Designing a minibinder for a Spore coat protein U domain-containing protein

Target, a Spore coat protein U domain-containing protein from Pseudomonadota: MGGSRRAVPSIHKIASLAALMLACALPRPAFAQLAQLSDLSDVSFGTIVNVTSDVSQSQTVCAYSNALFSNYTVRATGSGAGGAFTLASGAATLAYEVQWNSAANQSGGTQLTAGVSQSGFISQGVTPGCTLGLTRSGSMTVILRAAALSAAQAGSYSGTLTLMISPN

Starting binder: MKDVEAMSIEEIEAEMRRLAGDGNVKLLPEPPEEPDGPNLIPPRIYYLVSMGSDEPDSDEMFDYFTDLRAELERRRAQ

Predicted structure:
Amino acid sequence: MGGSRRAVPSIHKIASLAALMLACALPRPAFAQLAQLSDLSDVSFGTIVNVTSDVSQSQTVCAYSNALFSNYTVRATGSGAGGAFTLASGAATLAYEVQWNSAANQSGGTQLTAGVSQSGFISQGVTPGCTLGLTRSGSMTVILRAAALSAAQAGSYSGTLTLMISPN
Amino acid sequence: MKDVEAMSIEEIEAEMRRLAGDGNVKLLPEPPEEPDGPNLIPPRIYYLVSMGSDEPDSDEMFDYFTDLRAELERRRAQ
């Protein structure tokens, strides 16, 4: 494959390079800001025997935002009536609270209101999913208050909490 | 956004996974375990996690996702 074959690979390389250059020169849509929430686990309180004290469960999560100044907003809703933060056992309900902290390893933070967007959080994470062994960012705390526990009927209560973060 | 009432259970699950990303959410809660003692308090809170959206109206996406979840739960309670 003498000079003709070299000319053919040069033509092939030029066509491949032109296709690559054209792909690089194509306008890309403006990249939308991204917020990503990951590393959450189900919350389980087990059987609660002492209903005279608040009970809470906290977890460190990964909250990432590439918005300007790493800002993000959190919105949460429960599975109770109108999206309320209530657990259910048949017709019986048990209210809970959700608090969000933009720092890892916290056992409390800003109180969330069901269905209401809460802004002002700043992501301390540097990558989506907190990959590369970097600092996790964000904490979620679910609280069962003594008043709610002591007023609750006996039963197995469950519910669903839906969370979303936005880069705004 | 799709008409949720026209979707099958499988379509609802797939759409919820698409919106949340497969690695970032449990789509269905674990069933409660039977307690071995007093039955006053549930063992867990179930939750679905959705990623932030790059859509122009994240409130609309949140409502859509919540509608998908509510319809899925309604059908599975039947």

All structures and binding changes here are computed predictions, not measurements.

1. Binder Asp22 has no lasting target contact, while Pro42 rests against target Tyr157. True or false: Asp22Pro/Pro42Ala would boost affinity. True, predicted affinity rises, and this design becomes the baseline. Pro22 meets target Gln36, and Ala42 forms backbone hydrogen bonds with target Gly155 and Tyr157. Binder Pro43 also settles against target Phe45, Ile48 and Leu94. Replacing proline frees a backbone NH, which probably helps strand pairing, though either mutation could account for the gain.

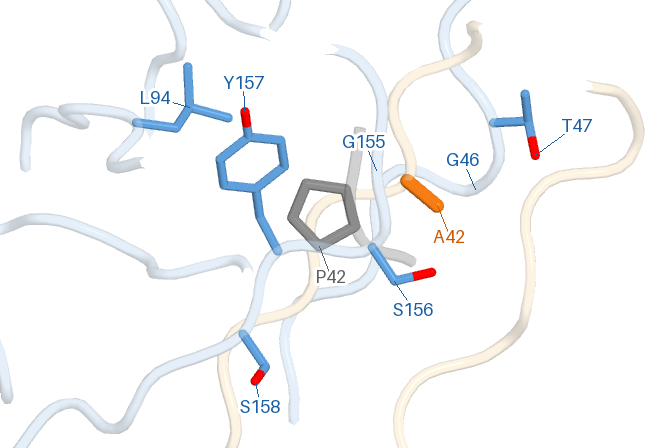
Pro42Ala, with the old side chain gray, the new one orange, and target residues including Gly155 and Tyr157 blue. Throughout, dashed lines are the polar contacts of just the one model drawn; some don't hold up in repeat predictions, and the text doesn't count them.

2. Binder Tyr47 lies against target Leu40, and its backbone bonds to target Asp42. Is binding lower or higher after Tyr47Lys? Lower, by prediction, so the baseline stands. Lysine keeps those contacts and adds target Ser41, but binder Val49 loses its backbone bond to target Leu163. A charge may be costly beside these nonpolar residues.

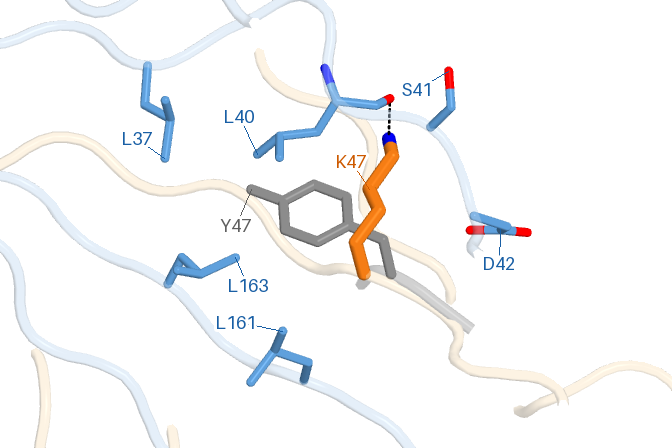
Tyr47Lys beside target Leu40, Ser41 and Asp42.

3. Binder Lys26 and Asp59 form salt bridges with target Asp42 and Arg75 respectively, and Phe65 touches target Thr162. If we make Lys26Ser/Asp59Leu/Phe65Tyr, do we lose affinity? Yes, predicted affinity falls sharply, and the design is dropped. No reliable bound arrangement emerges, so blaming the missing charges is only an inference.

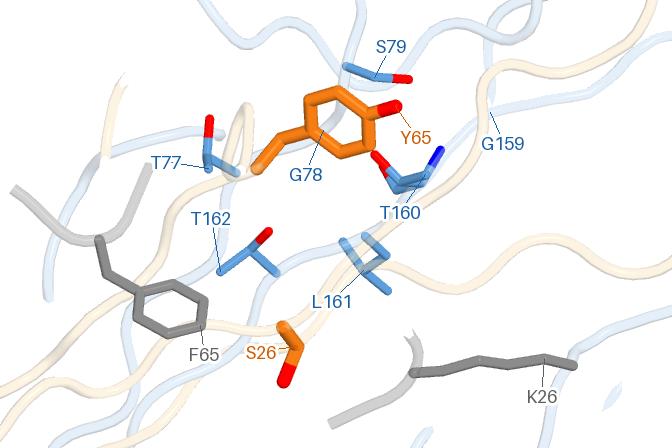
Lys26Ser/Phe65Tyr laid onto the baseline's pose, with target Thr77, Thr160 and Thr162.

4. Binder Asp36 grazes target Thr47, Ala42 pairs with target Gly155 and Tyr157, and Phe65 meets target Thr162. Would Asp36Glu/Ala42Leu/Phe65Gln hurt the binder's grip? Yes, it is predicted to weaken binding, and we keep the baseline. Glu36 finds no stable partner, Leu42 keeps the pairing and adds target Gly46, and Gln65 moves to target Met164. Losing the aromatic ring may matter, but the effects cannot be separated.

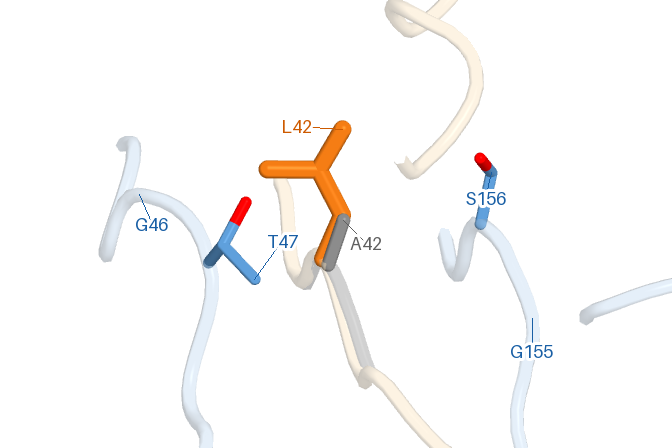
Ala42Leu near target Gly46, Thr47 and Gly155.

5. Binder Ser58 touches target Met164 and hydrogen-bonds to Ser166, while binder Arg69 brushes target Thr160. Can you tell whether Ser58Val/Arg69Leu makes a weaker binder? Yes, it is predicted to be weaker, so neither mutation stays. Leu69 only skims target Thr160 and Thr162. Val58 still meets target Met164 but cannot make the side-chain hydrogen bond, a plausible part of the loss.

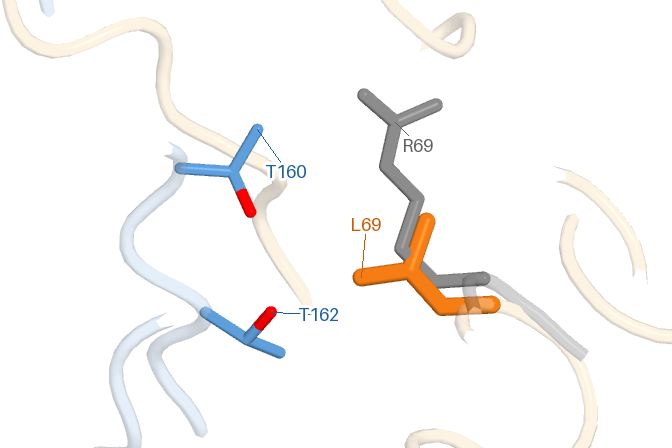
Arg69Leu opposite target Thr160 and Thr162.

6. Binder Ile45 pairs with target Val43 and nestles against Leu87, Tyr96 and Val142; binder Phe62 covers target Arg75, Ala76, Thr77, Thr162 and Met164. True or false: Ile45Val/Phe62Tyr would boost affinity. False; predicted affinity goes down, and the baseline holds. Tyr62 gains hydrogen bonds to target Ala76 and Thr77, but Val45 trades its former partners for target Leu161. The polar gains may not repay the lost hydrophobic packing.

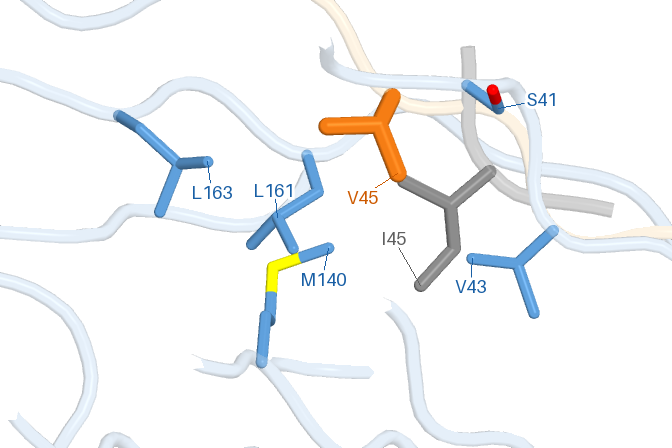
Ile45Val, with the old binder laid onto the new pose, near target Val43, Met140 and Leu161.

7. Binder Tyr47 contacts target Leu40 and Asp42, while Ser53 pairs with target Ala35 and touches Ser166. Is binding lower or higher after Tyr47Arg/Ser53Asp? Lower, as modelled, so both are discarded. Arg47 stays on target Leu40, but Asp53 merely grazes target Gln33. As with lysine, positive charge may suit position 47 poorly, although the contacts lost at 53 offer another explanation.

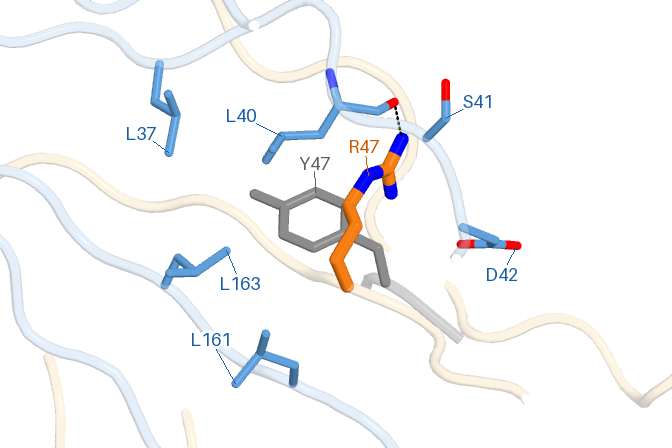
Tyr47Arg beside target Leu40, Asp42 and Leu161.

8. Binder Ala42 pairs with target Gly155 and Tyr157, and binder Met51 pairs with target Leu163 and Ile165 while touching Met164. Binder Asp54 skims target Ala32, Gln33 and Pro167. If we make Ala42Thr/Met51Gln/Asp54Asn, do we lose affinity? No, we are predicted to gain it, and this becomes the baseline. Thr42 preserves the pairing, Gln51 turns to target Gln36 and Leu37, and Asn54 hydrogen-bonds to the backbone of target Phe31 and Gln33. Neutral amides may suit this stretch of backbone, though no mutation earns the credit alone.

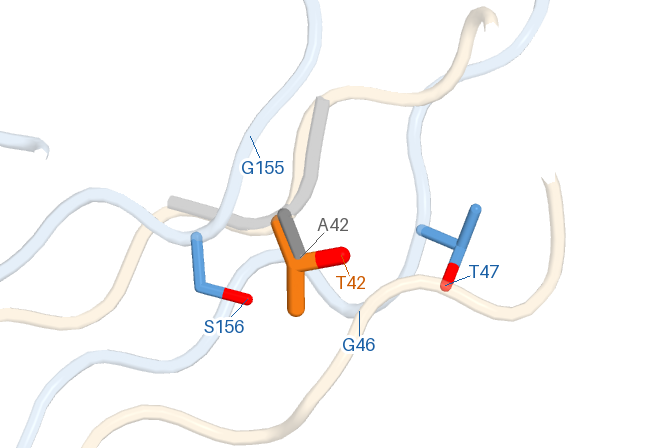
Ala42Thr near target Gly46, Thr47 and Gly155.

9. Binder Tyr47 now lies along target Leu40, Ser41 and Asp42, and binder Ser58 bonds to target Ser166. Would Tyr47Ile/Ser58Asn hurt the grip? No, it improves the predicted grip, and both mutations join the baseline. Ile47 reaches target Leu161, while Asn58 keeps the hydrogen bond and adds target Met164. Better packing at either site could be responsible.

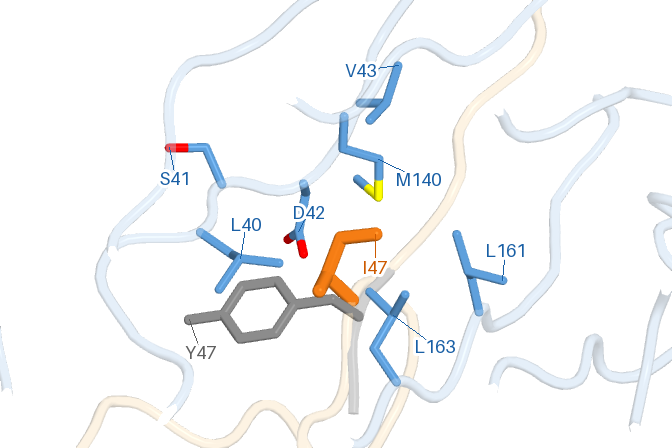
Tyr47Ile among target Leu40, Val43, Met140 and Leu161.

10. Binder Ile47 sits against target Leu40, Ser41 and Leu161. In this baseline, Gln51 only brushes target Ala35 and Met164, and Asn54 brushes target Gln33 and Pro167. Might Ile47Phe/Gln51Met/Asn54Asp make a weaker binder? Yes, far weaker by prediction, and we set it aside. The restored loop residues make only faint contacts, Phe47 hardly reaches target Asp42 and Leu161, and binder Ile45 and Leu48 lose packing. The ring may fit poorly here, but the reversions could also contribute.

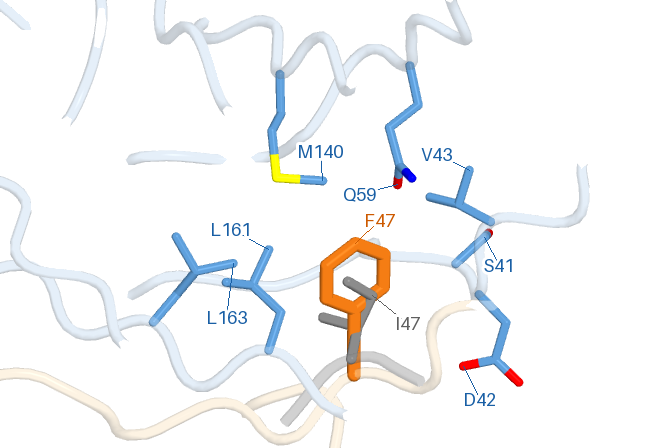
Ile47Phe with target Asp42, Met140 and Leu161.

11. Binder Asp36 has no stable partner, Phe65 rests on target Thr162, and Glu73 hydrogen-bonds to target Thr160. True or false: Asp36Phe/Phe65Asp/Glu73Asp would boost affinity. False; predicted affinity drops steeply, leaving the baseline unchanged. The complex is too uncertain to read, though a charge replacing the ring at 65 and a shorter reach at 73 could both loosen the binder's helix from the target.

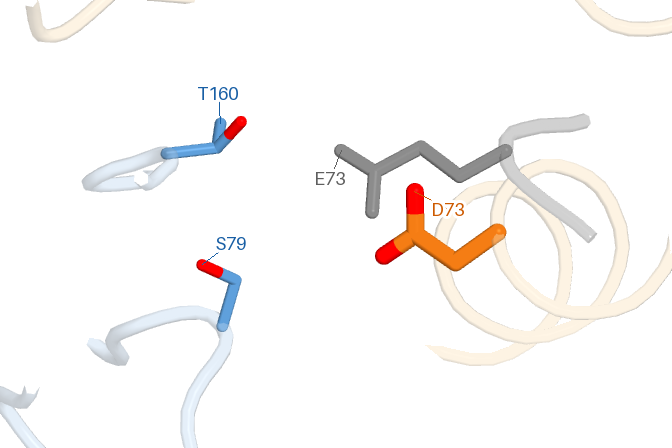
Glu73Asp laid onto the baseline's pose, near target Ser79 and Thr160.

12. Binder Asn58 touches target Met164 and hydrogen-bonds to Ser166. Is binding lower or higher after Asn58Met? Much lower, the prediction says, so asparagine stays. The binder cannot be placed with confidence. Together with the earlier valine design, this suggests that position 58 prefers a small hydrogen-bonding side chain.

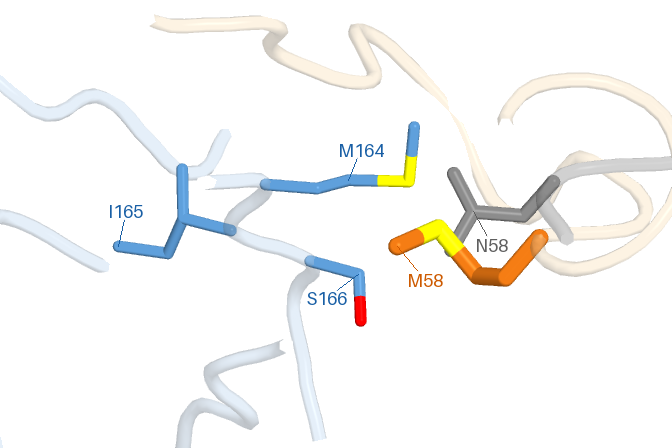
Asn58Met beside target Met164, Ile165 and Ser166.

13. Binder Pro43 pairs with target Phe45 and tucks among its ring, Ile48, Leu94 and Leu144. If we make Pro43Ile, do we lose affinity? Yes, predicted affinity falls heavily, and proline is retained. The binder shifts, putting Ile43 against target Leu40, Ser41 and Leu161, where binder Ile47 sat. Proline's shape probably helps hold the strand in register.

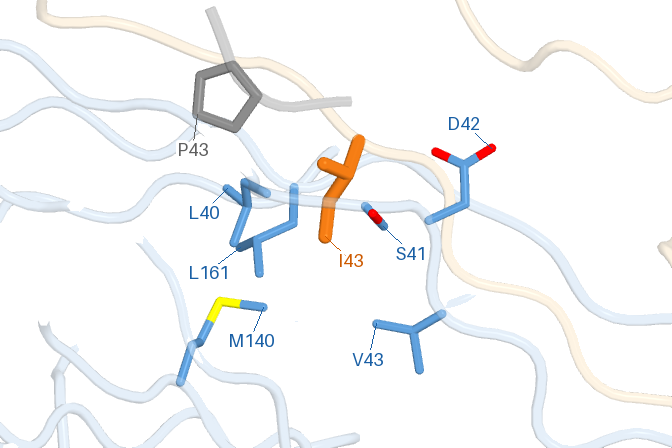
Pro43Ile, with the old binder laid onto the new pose, near target Leu40, Ser41 and Leu161.

14. Binder Tyr46 touches target Asp42 and pairs with Gly159 and Leu161, while binder Phe62 spans the target patch around Arg75, Thr77 and Met164. Would Tyr46Gln/Phe62Glu hurt the grip? Yes, modelled binding weakens greatly, and the design is dropped. There is no dependable structure to inspect. Glutamine could still pair through its backbone, so exchanging the broad ring at 62 for a charge is the likelier cause.

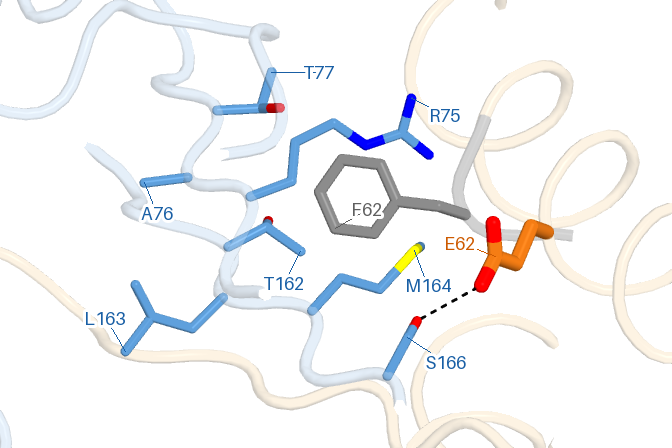
Phe62Glu facing target Arg75, Thr77, Thr162 and Met164.

15. Binder Leu40 touches target Thr47 and pairs with Gly155; binder Ile47 meets target Leu40, Ser41 and Leu161. Would you say Leu40Phe/Ile47Gln makes a weaker binder? Not weaker, just about equivalent in the prediction, so the baseline stays. Phe40 adds target Val49, and Gln47 keeps isoleucine's contacts. Position 47 apparently tolerates a neutral polar side chain, unless the two mutations offset each other.

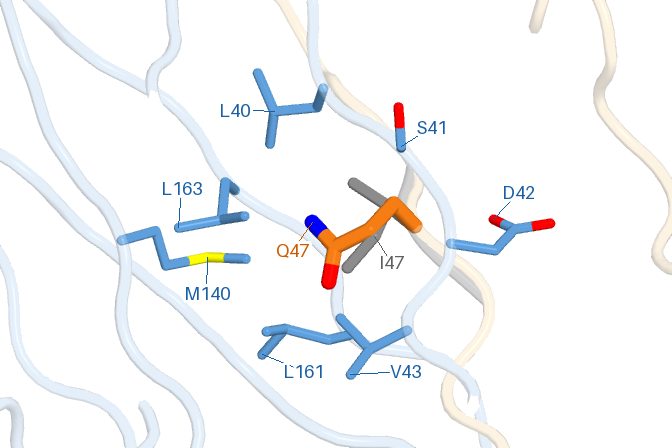
Ile47Gln among target Leu40, Ser41 and Leu161.

16. Binder Asn58 engages target Met164 and Ser166, and binder Arg69 lies across target Ser79 and Thr160. True or false: Asn58Val/Arg69Phe would boost affinity. False; computed affinity goes far down, and neither is kept. Val58 only grazes its partners, while Phe69 retains target Thr160 but loses Ser79. The missing hydrogen bond at 58 is again a suspect, though not isolated here.

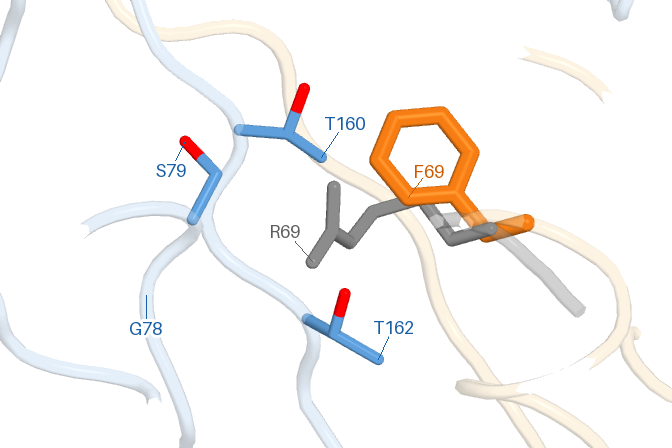
Arg69Phe near target Ser79, Thr160 and Thr162.

17. Binder Tyr46 leans on target Asp42 while its backbone pairs with target Gly159 and Leu161. Is binding lower or higher after Tyr46Arg? Higher, by prediction, and this becomes the baseline. Arg46 keeps the pairing, binder Ile47 gains contact with target Asp42, and binder Pro22 regains target Gln36. Positive charge might suit the neighbourhood of that aspartate, but Arg46 forms no salt bridge with it and binder Lys26 loses its own, so the contacts do not clearly explain the gain.

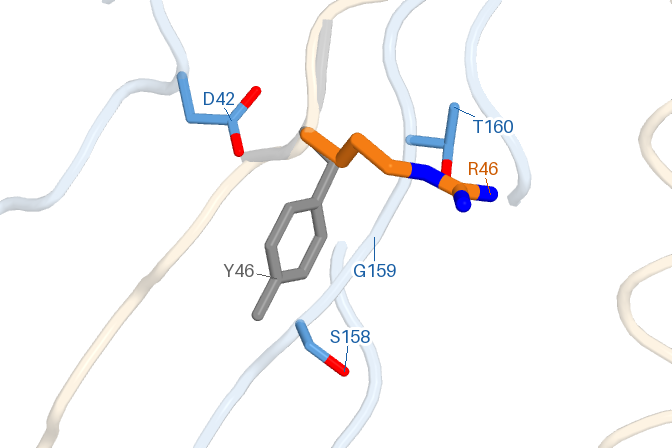
Tyr46Arg with target Asp42, Ser158, Gly159 and Thr160.

The best design carries Asp22Pro/Pro42Thr/Tyr46Arg/Tyr47Ile/Met51Gln/Asp54Asn/Ser58Asn. Its interface is confidently modelled, and it is predicted to bind far better than the start.

Final binder: MKDVEAMSIEEIEAEMRRLAGPGNVKLLPEPPEEPDGPNLITPRIRILVSQGSNEPDNDEMFDYFTDLRAELERRRAQ

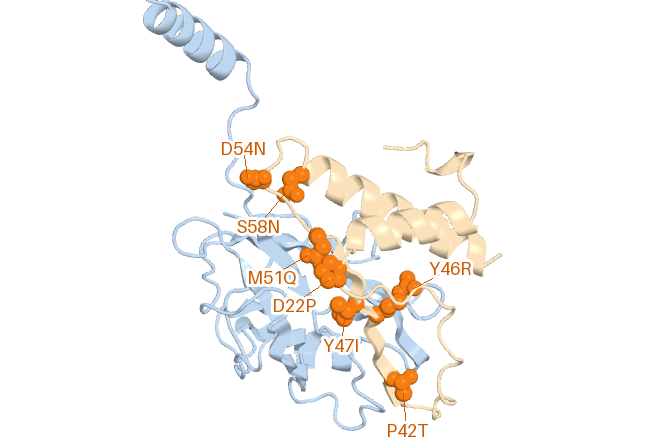
The whole final complex, with the target pale blue, the binder pale orange, and side chains that differ from the start as orange spheres.

What, then, does this target want? The predictions favor a binder strand, positions 40 to 50, whose backbone pairs with target Gly155 through Leu163 on one side and Val43 through Ile48 on the other. Along that strand they favor a free backbone NH at 42, proline at 43 against target Phe45 and Leu94, and arginine over tyrosine at 46. Isoleucine seems to suit 45, beside target Leu87 and Tyr96, and 47 does best with a medium-sized neutral side chain. Neutral amides appear useful in the following loop, at 51 and 54.

On the binder's helix, the favored designs keep a small polar residue at 58 for target Ser166, aspartates at 59 and 63 for target Arg75, phenylalanines at 62 and 65 over target Thr162, and long polar side chains at 69 and 73 near target Thr160. Single mutations argue against isoleucine at 43, lysine at 47 and methionine at 58. Combined mutations warn, less decisively, against shortening 45, putting a ring at 47, making 59 or 69 hydrophobic, or exchanging the helix's phenylalanines for polar or charged residues.